The target is a carrier domain-containing protein from Actinomycetes, possibly a single domain of it.

Target sequence: MLTIADVRAVITSEIRHLLVEAGGDDDPGLDDGGRALHEVGLNSLMLARLLIQLEGEFGVDPFASGEVSIVDVRSLDELAEVYRRAMATPRSVPG

Starting nanobody (VHH), numbered sequentially along the chain: QVQLVESVGGLVQPGDSLRLSCAASGPDIPLLYMAWFRQVPGKEREFVSHIRISGKTNYADSVEGRFTISRDSAKRTVYLQMNTLAPEDTAAYYCAAAGEILRYPDNEKYYESWGQGTLVTVSS

The predicted pose of the binder on its target:
């Protein structure tokens, strides 16, 4: 089982990759897990791409059912916890 | 930069098993990928296996079903369990690691850190 720190490391690595591809700062202070997602420089297209990449890495999409919405995730720590929980909990089949 | 040290390899007989390990030291950064590559003398270095920090694994076709990659609970040591060894498995085995997500994790060019290699010889 991945620790929250491991999940966060994957997320920050992907965010850094996306920011560099867009010509941005590769050191936006991602070590602060309480930092708001909008403060790290992600626009909506980058956020959508991030979620696609994270599904590929973790094998889960915690937002597919609509039970958890990305607009309710405010920080890197919260995003990491959403993925960690999704990997630990079997998903219900939508009825 | 992360330093990687492989275990001592060995000389074994066909059909034998051998377990390699590789320990990381230096900066305490999460190692998002760890991998094994090997090089037969006179040939290019080739991918053997990688393991992601999530535990997800991938293998070269030539070793799938015979070799198993794994990591310790601290995720600083990677192992390669090599079963049913054959003379074609004779090579220098190299450990590799990356602290970033890799787009092409079976391509040696993208790994940031490398061990010095350890020789495995399977006699006939």
């Amino acid at each position: 089982m991945l620790t929250i720190a491991d999940v966060r490391a994957v997320i920050t690595s992907e965010i850094r990759h996306l920011l560099v591809e867009a010509g941005g700062d590769d050191d936006p202070g991602l070590d602060d897990g309480g930092r708001a997602l909008h403060e790290v420089g992600l626009n909506s297209l980058m956020l959508a791409r991030l979620l696609i990449q994270l599904e590929g890495e973790f094998g889960v999409d915690p937002f597919a059912s609509g039970e958890v919405s990305i607009v309710d995730v405010r920080s890197l720590d919260e995003l990491a916890e959403v993925y960690r929980r999704a990997m630990a909990t079997p998903r219900s089949v939508p009825g | 930069q992360v330093q990687l040290v492989e275990s001592v390899g060995g000389l074994v007989q066909p059909g034998d098993s051998l377990r390699l390990s590789c320990a990381a030291s230096g900066p305490d950064i999460p190692l998002l990928y760890m991998a094994w590559f090997r090089q037969v003398p006179g040939k290019e270095r080739e991918f053997v296996s990688h393991i992601r920090i999530s535990g997800k694994t991938n293998y070269a076709d030539s070793v799938e079903g015979r070799f198993t990659i794994s990591r310790d609970s601290a995720k600083r040591t990677v192992y390669l369990q090599m079963n049913t060894l054959a003379p074609e498995d004779t090579a220098a085995y190299y450990c590799a690691a990356a602290g970033e997500i890799l787009r092409y994790p079976d391509n040696e060019k993208y790994y940031e850190s490398w061990g010095q290699g350890t020789l495995v010889t399977v006699s006939s």

Nothing here is measured in a lab: the structures are predicted, and each effect is judged by how the model rates the interface.

The first step, I101K in the binder's CDR3, leaves predicted affinity about the same. Ile101 lies against the target's Val10, Ser13, Glu14 and Glu57, with a backbone hydrogen bond to Ser13. Lysine keeps that bond and leaves Val10 and Glu57, but forms a salt bridge with Glu14, hydrogen bonds to Gln53 and touches His17. The binder's Ser54 and Lys56 also gain contact with Glu57. Polar gains may offset the lost hydrophobic packing. The starting design stays.

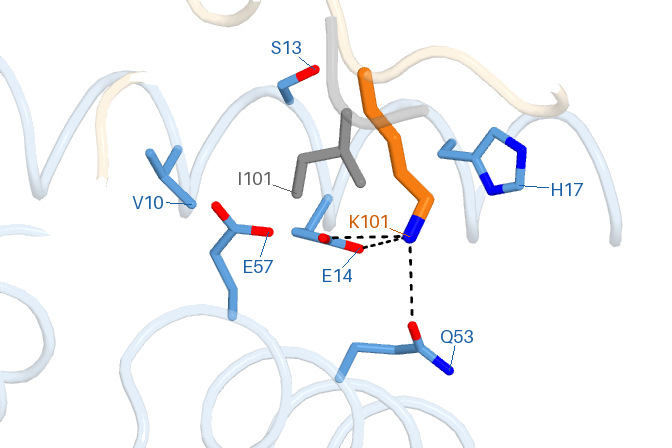
I101K, with the old side chain in gray, the new one in orange, and target residues including Val10, Glu14 and Gln53 in blue. The close-ups each come from a single predicted structure, whose polar contacts are dashed; a bond that most other predictions lack is treated as absent in the text.

L32I, in CDR1, gives a poorer predicted binder. Leu32 rests on the target's Ala9 and Val10, a small nonpolar patch on a helix. With isoleucine the model finds no reliable binding arrangement, so there are no new contacts to read. Branching closer to the backbone may fit this patch less well, and leucine is kept.

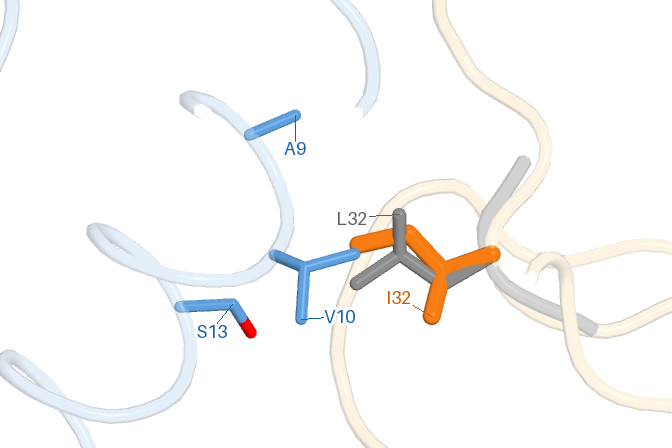
L32I beside the target's Ala9, Val10 and Ser13.

With L32R in CDR1 and S54Q in CDR2 together, predicted affinity falls sharply. Beforehand, Leu32 covers the target's Ala9 and Val10, while Ser54 only grazes its Leu2 and Glu57. The variant's placement is uncertain. A charge on the nonpolar patch is a plausible cost, but the two replacements cannot be separated, and both are dropped.

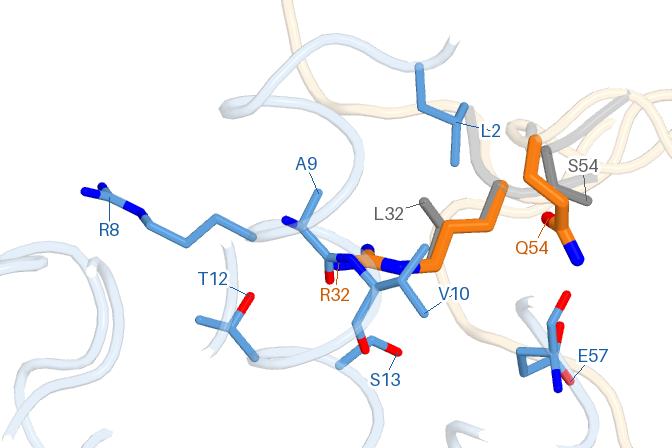
L32R and S54Q, with the variant laid onto the earlier design's pose, near target residues including Leu2, Ala9, Val10 and Glu57.

S54V alone makes a better predicted binder. Where serine hardly reaches the target, valine sits against its Glu57 and Phe58. A compact hydrophobic side chain probably suits the aromatic ring and the nonpolar stretch of the glutamate. Contact with the target's Leu2 also passes from the binder's Ile53 to its framework residue Lys75. This becomes the best design so far.

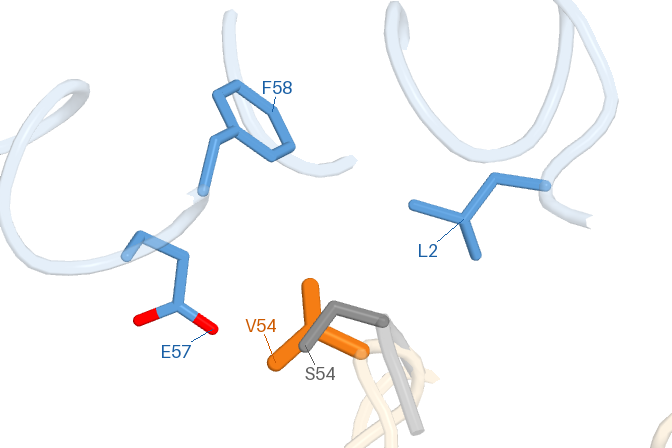
S54V with the target's Leu2, Glu57 and Phe58.

The next step combines I101Y and R103T in CDR3, and predicted affinity falls a long way. In the best design so far, Ile101 contacts the target's Ser13, Glu14 and His17, while Arg103 leans on the same histidine and forms a salt bridge with the target's Glu21. The variant cannot be placed with confidence. Tyrosine may crowd the helix, and threonine cannot keep the salt bridge, but neither effect is isolated. The pair is set aside.

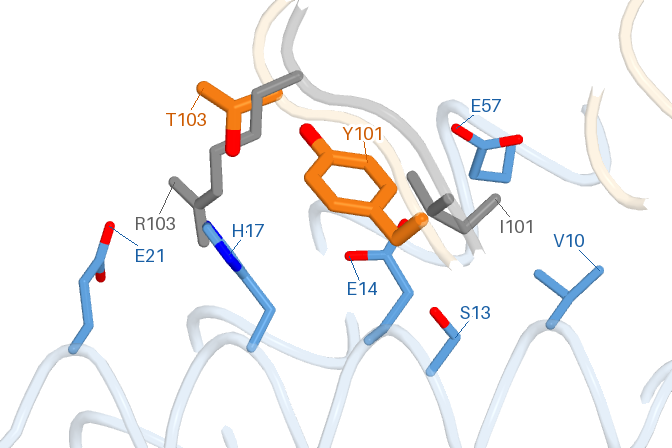
I101Y and R103T among target residues including Ser13, Glu14, His17 and Glu21.

R103Y with D106Y, both in CDR3, raises predicted affinity. Tyr103 stays against the target's His17 and gives up arginine's salt bridge to Glu21, while the binder's Ile101 loses its packing against His17. Binder position 106 has no consistent contact as either aspartate or tyrosine. An aromatic ring may be a good partner for the histidine, though the gain belongs to the pair. Both replacements are carried forward alongside S54V.

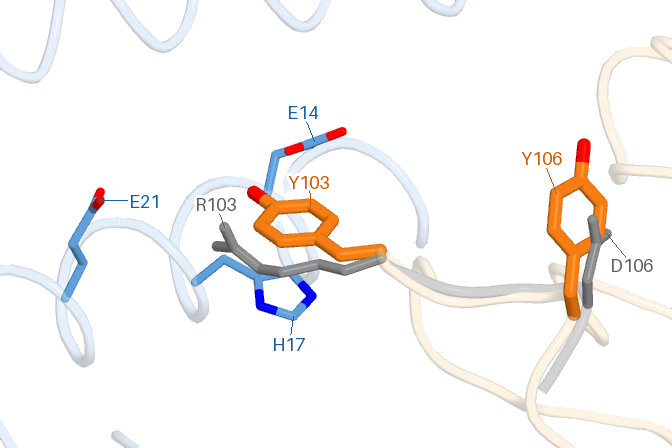
R103Y and D106Y, shown with the target's Glu14, His17 and Glu21.

Pairing K56Y in CDR2 with I101S in CDR3 yields a much poorer predicted binder. Lys56 donates a hydrogen bond to the backbone of the target's Gly56, and Ile101 fits against the target's Val10, Ser13 and Glu14. No dependable complex emerges for the variant. Serine would offer little hydrophobic surface, and tyrosine may not reproduce lysine's bond, so either could contribute. Neither is kept.

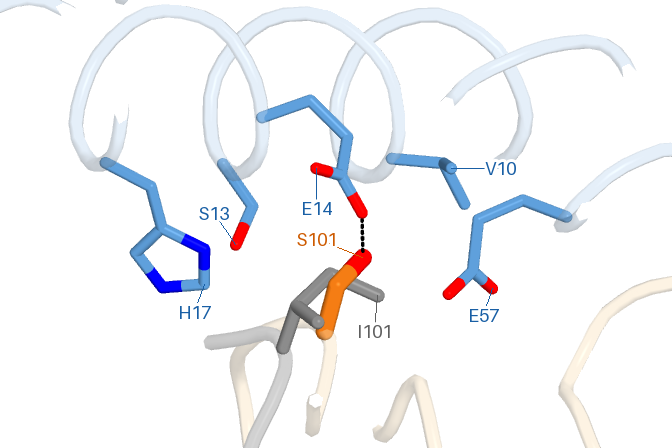
I101S with the target's Val10, Ser13, Glu14, His17 and Glu57.

Y33F removes a hydroxyl from CDR1, and predicted affinity rises. Tyr33 hydrogen bonds to the target's Glu57 in the starting design, but has no persistent target contact in the best design so far. Phenylalanine has none either, so the contacts do not explain the gain. Phe33 joins Val54, Tyr103 and Tyr106 in the design carried forward.

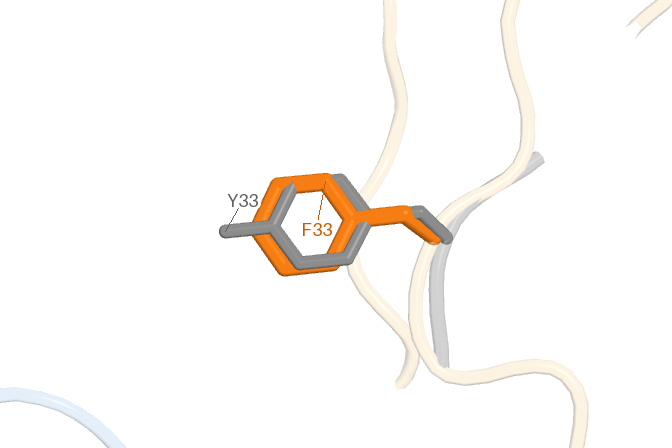
Y33F, with no target residue close enough to be drawn.

E100D and Y103E, made together in CDR3, produce a poorer predicted binder. Glu100 lies along the target's Ser13 and Arg16, hydrogen bonding to the first and forming a salt bridge with the second. The shorter aspartate keeps only the hydrogen bond. Tyr103, which now hydrogen bonds to the target's Glu14 as well as touching His17, gives way to a glutamate with no stable contact, and the binder's Ile101 comes off the target's Val10. Lost reach and repulsion from nearby acidic residues are both plausible causes. The pair is dropped.

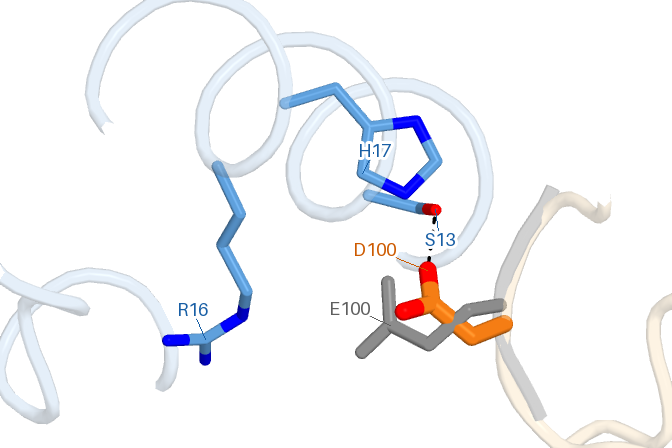
E100D next to the target's Ser13, Arg16 and His17.

After P30T in CDR1 and I53S in CDR2, predicted affinity falls steeply. Pro30 sits on the target's Asp6 and Ala9, and Ile53 meets the same aspartate. The model does not settle on a position for the variant. Both replacements put small polar groups where nonpolar side chains meet the start of the helix, which may loosen the fit, although their shares are unknown. The best design so far is unchanged.

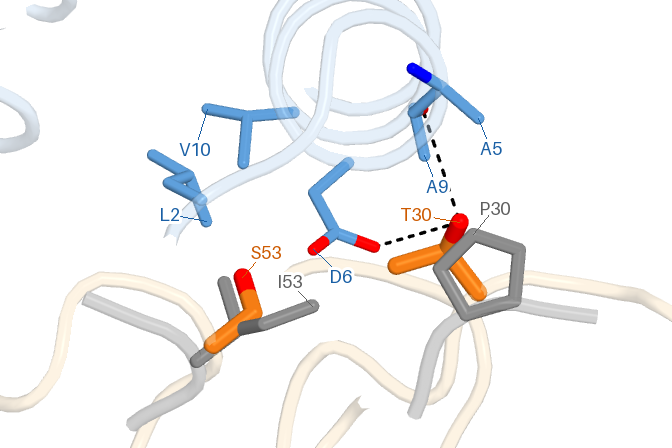
P30T and I53S with the target's Leu2, Ala5, Asp6, Ala9 and Val10.

The single CDR3 replacement Y103F makes a far poorer predicted binder. The ring still lies against the target's His17, but without the hydroxyl the hydrogen bond to Glu14 disappears. The binder's Ile101 also loses contact with the target's Val10. This suggests that the hydroxyl helps seat an aromatic ring here, and the neighbouring part of the loop with it. Tyrosine stays.

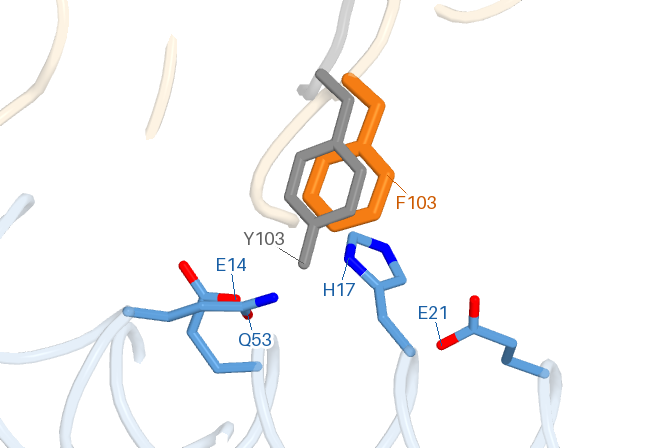
Y103F near the target's Glu14, His17, Glu21 and Gln53.

P30L, in CDR1, brings a large fall in predicted affinity. Proline contacts the target's Asp6 and Ala9, whereas the leucine variant is placed too uncertainly to assign contacts. Since leucine is also nonpolar, proline's compact ring or its restraint on the backbone may be what matters. That reading also fits the earlier pair containing P30T. Pro30 is retained.

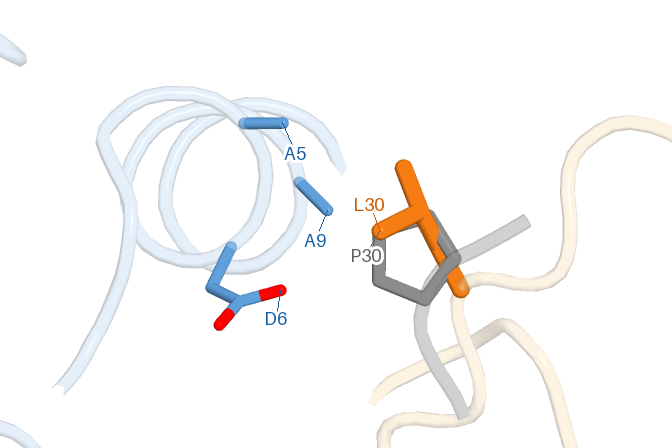
P30L beside the target's Ala5, Asp6 and Ala9.

A design carrying I101W and Y103S in CDR3 is a much poorer predicted binder. Ile101 nestles among the target's Val10, Ser13, Glu14 and Glu57, with backbone hydrogen bonds to Ser13 and His17, and Tyr103 engages the target's Glu14 and His17. The variant has no trustworthy modelled pose. Tryptophan may be too bulky and serine too short, but this step cannot apportion the loss. Both are discarded.

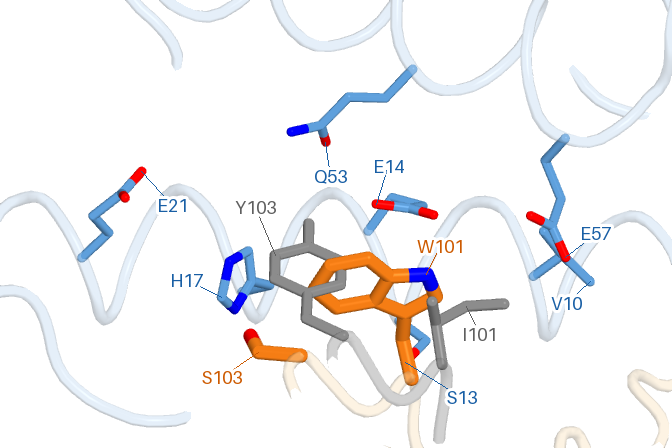
I101W and Y103S among target residues including Val10, Glu14, His17 and Glu57.

With I101R alone, predicted affinity falls markedly. Arginine keeps the backbone hydrogen bond to the target's Ser13 and gains a salt bridge with Glu14, but loses the packing against Val10, Ser13 and Glu57 and the backbone bond to His17. Positive charge alone is an unlikely explanation, since lysine is tolerated in the starting design. Lysine makes additional contacts there that arginine lacks here, and the surrounding binder differs, so either may account for the contrast. Ile101 remains.

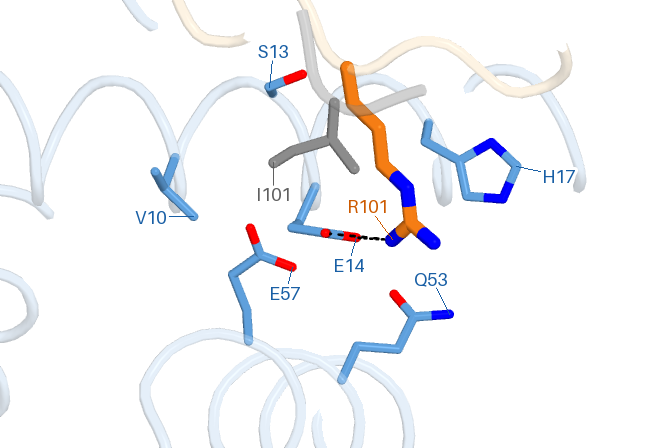
I101R with target residues including Val10, Ser13, Glu14 and Glu57.

E100T, in CDR3, lowers predicted affinity. Threonine only brushes the target's Ser13, giving up glutamate's hydrogen bond there and its salt bridge with Arg16. Next door, the binder's Ile101 loses its backbone bond to the target's His17. Together with the contacts seen for aspartate, this suggests that engaging Arg16 takes both negative charge and sufficient length. Glu100 is kept.

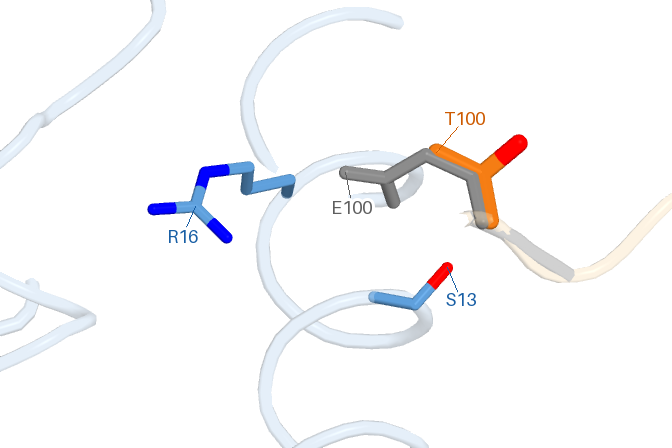
E100T alongside the target's Ser13 and Arg16.

Y103G strips a side chain from CDR3 and leaves a poorer predicted binder. Glycine keeps neither of tyrosine's contacts with the target's Glu14 and His17. The binder's Glu100 and Ile101 lose their hydrogen bonds to the target's Ser13, and Ile101 leaves Val10. Meanwhile binder Leu102 meets target Arg16 and His17, and binder Pro30 reaches target Ala5. This rearrangement may partly compensate, which could be why glycine costs less than phenylalanine. The replacement is not adopted.

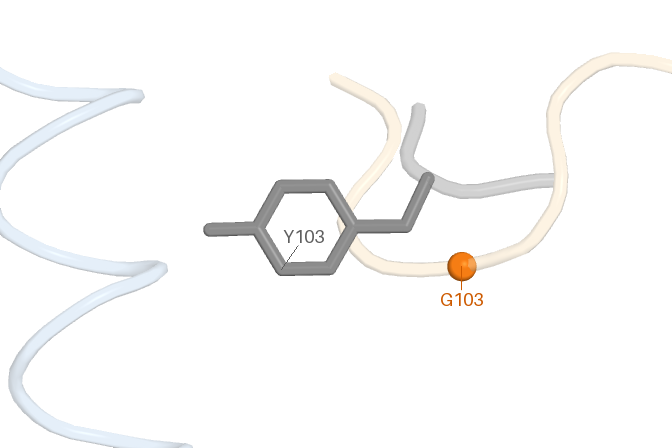
Y103G, with the old binder laid onto the new pose and no target residue near enough to be drawn.

The best design overall carries Y33F, S54V, R103Y and D106Y. It is a far better predicted binder than the starting nanobody, and its interface is modelled with moderate confidence.

Final sequence: QVQLVESVGGLVQPGDSLRLSCAASGPDIPLLFMAWFRQVPGKEREFVSHIRIVGKTNYADSVEGRFTISRDSAKRTVYLQMNTLAPEDTAAYYCAAAGEILYYPYNEKYYESWGQGTLVTVSS

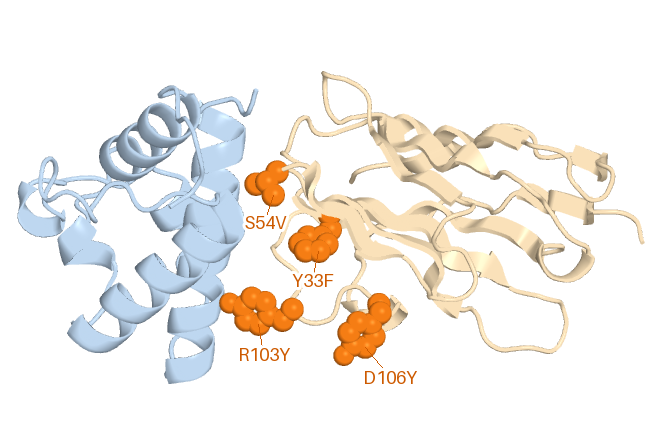
The whole final complex, with the target in pale blue, the binder in pale orange, and side chains that differ from the start as orange spheres.

The predictions favor a binder that combines close nonpolar packing on the target's helices with well-placed polar groups. In CDR3, that means a long acidic side chain, Glu100, for the target's Ser13 and Arg16, and a medium-sized hydrophobic one, Ile101, among the target's Val10, Ser13, Glu14 and Glu57. Binder Tyr103 supplies both a ring for the target's His17 and a hydroxyl for its Glu14.

In CDR1, the predictions favor Pro30 and Leu32 over the target's Asp6, Ala9 and Val10, and they prefer Phe33 without an evident contact. In CDR2 they favor the small hydrophobic Val54 against the target's Glu57 and Phe58. The modelled interface also links binder Arg52 to target Glu57, binder Lys56 to the backbone of target Gly56, and binder Ile53 and Lys75 to target Asp6, though none of these is tested alone, nor is the binder's Tyr106.

The predictions argue against shortening Glu100, putting arginine at binder position 101, or removing the hydroxyl or ring of Tyr103. Aromatic residues or serine at 101 also fare badly, although only in paired replacements. Even conservative changes such as L32I and Y103F lower predicted affinity, and a new salt bridge is no assurance of a gain when it comes at the expense of packing.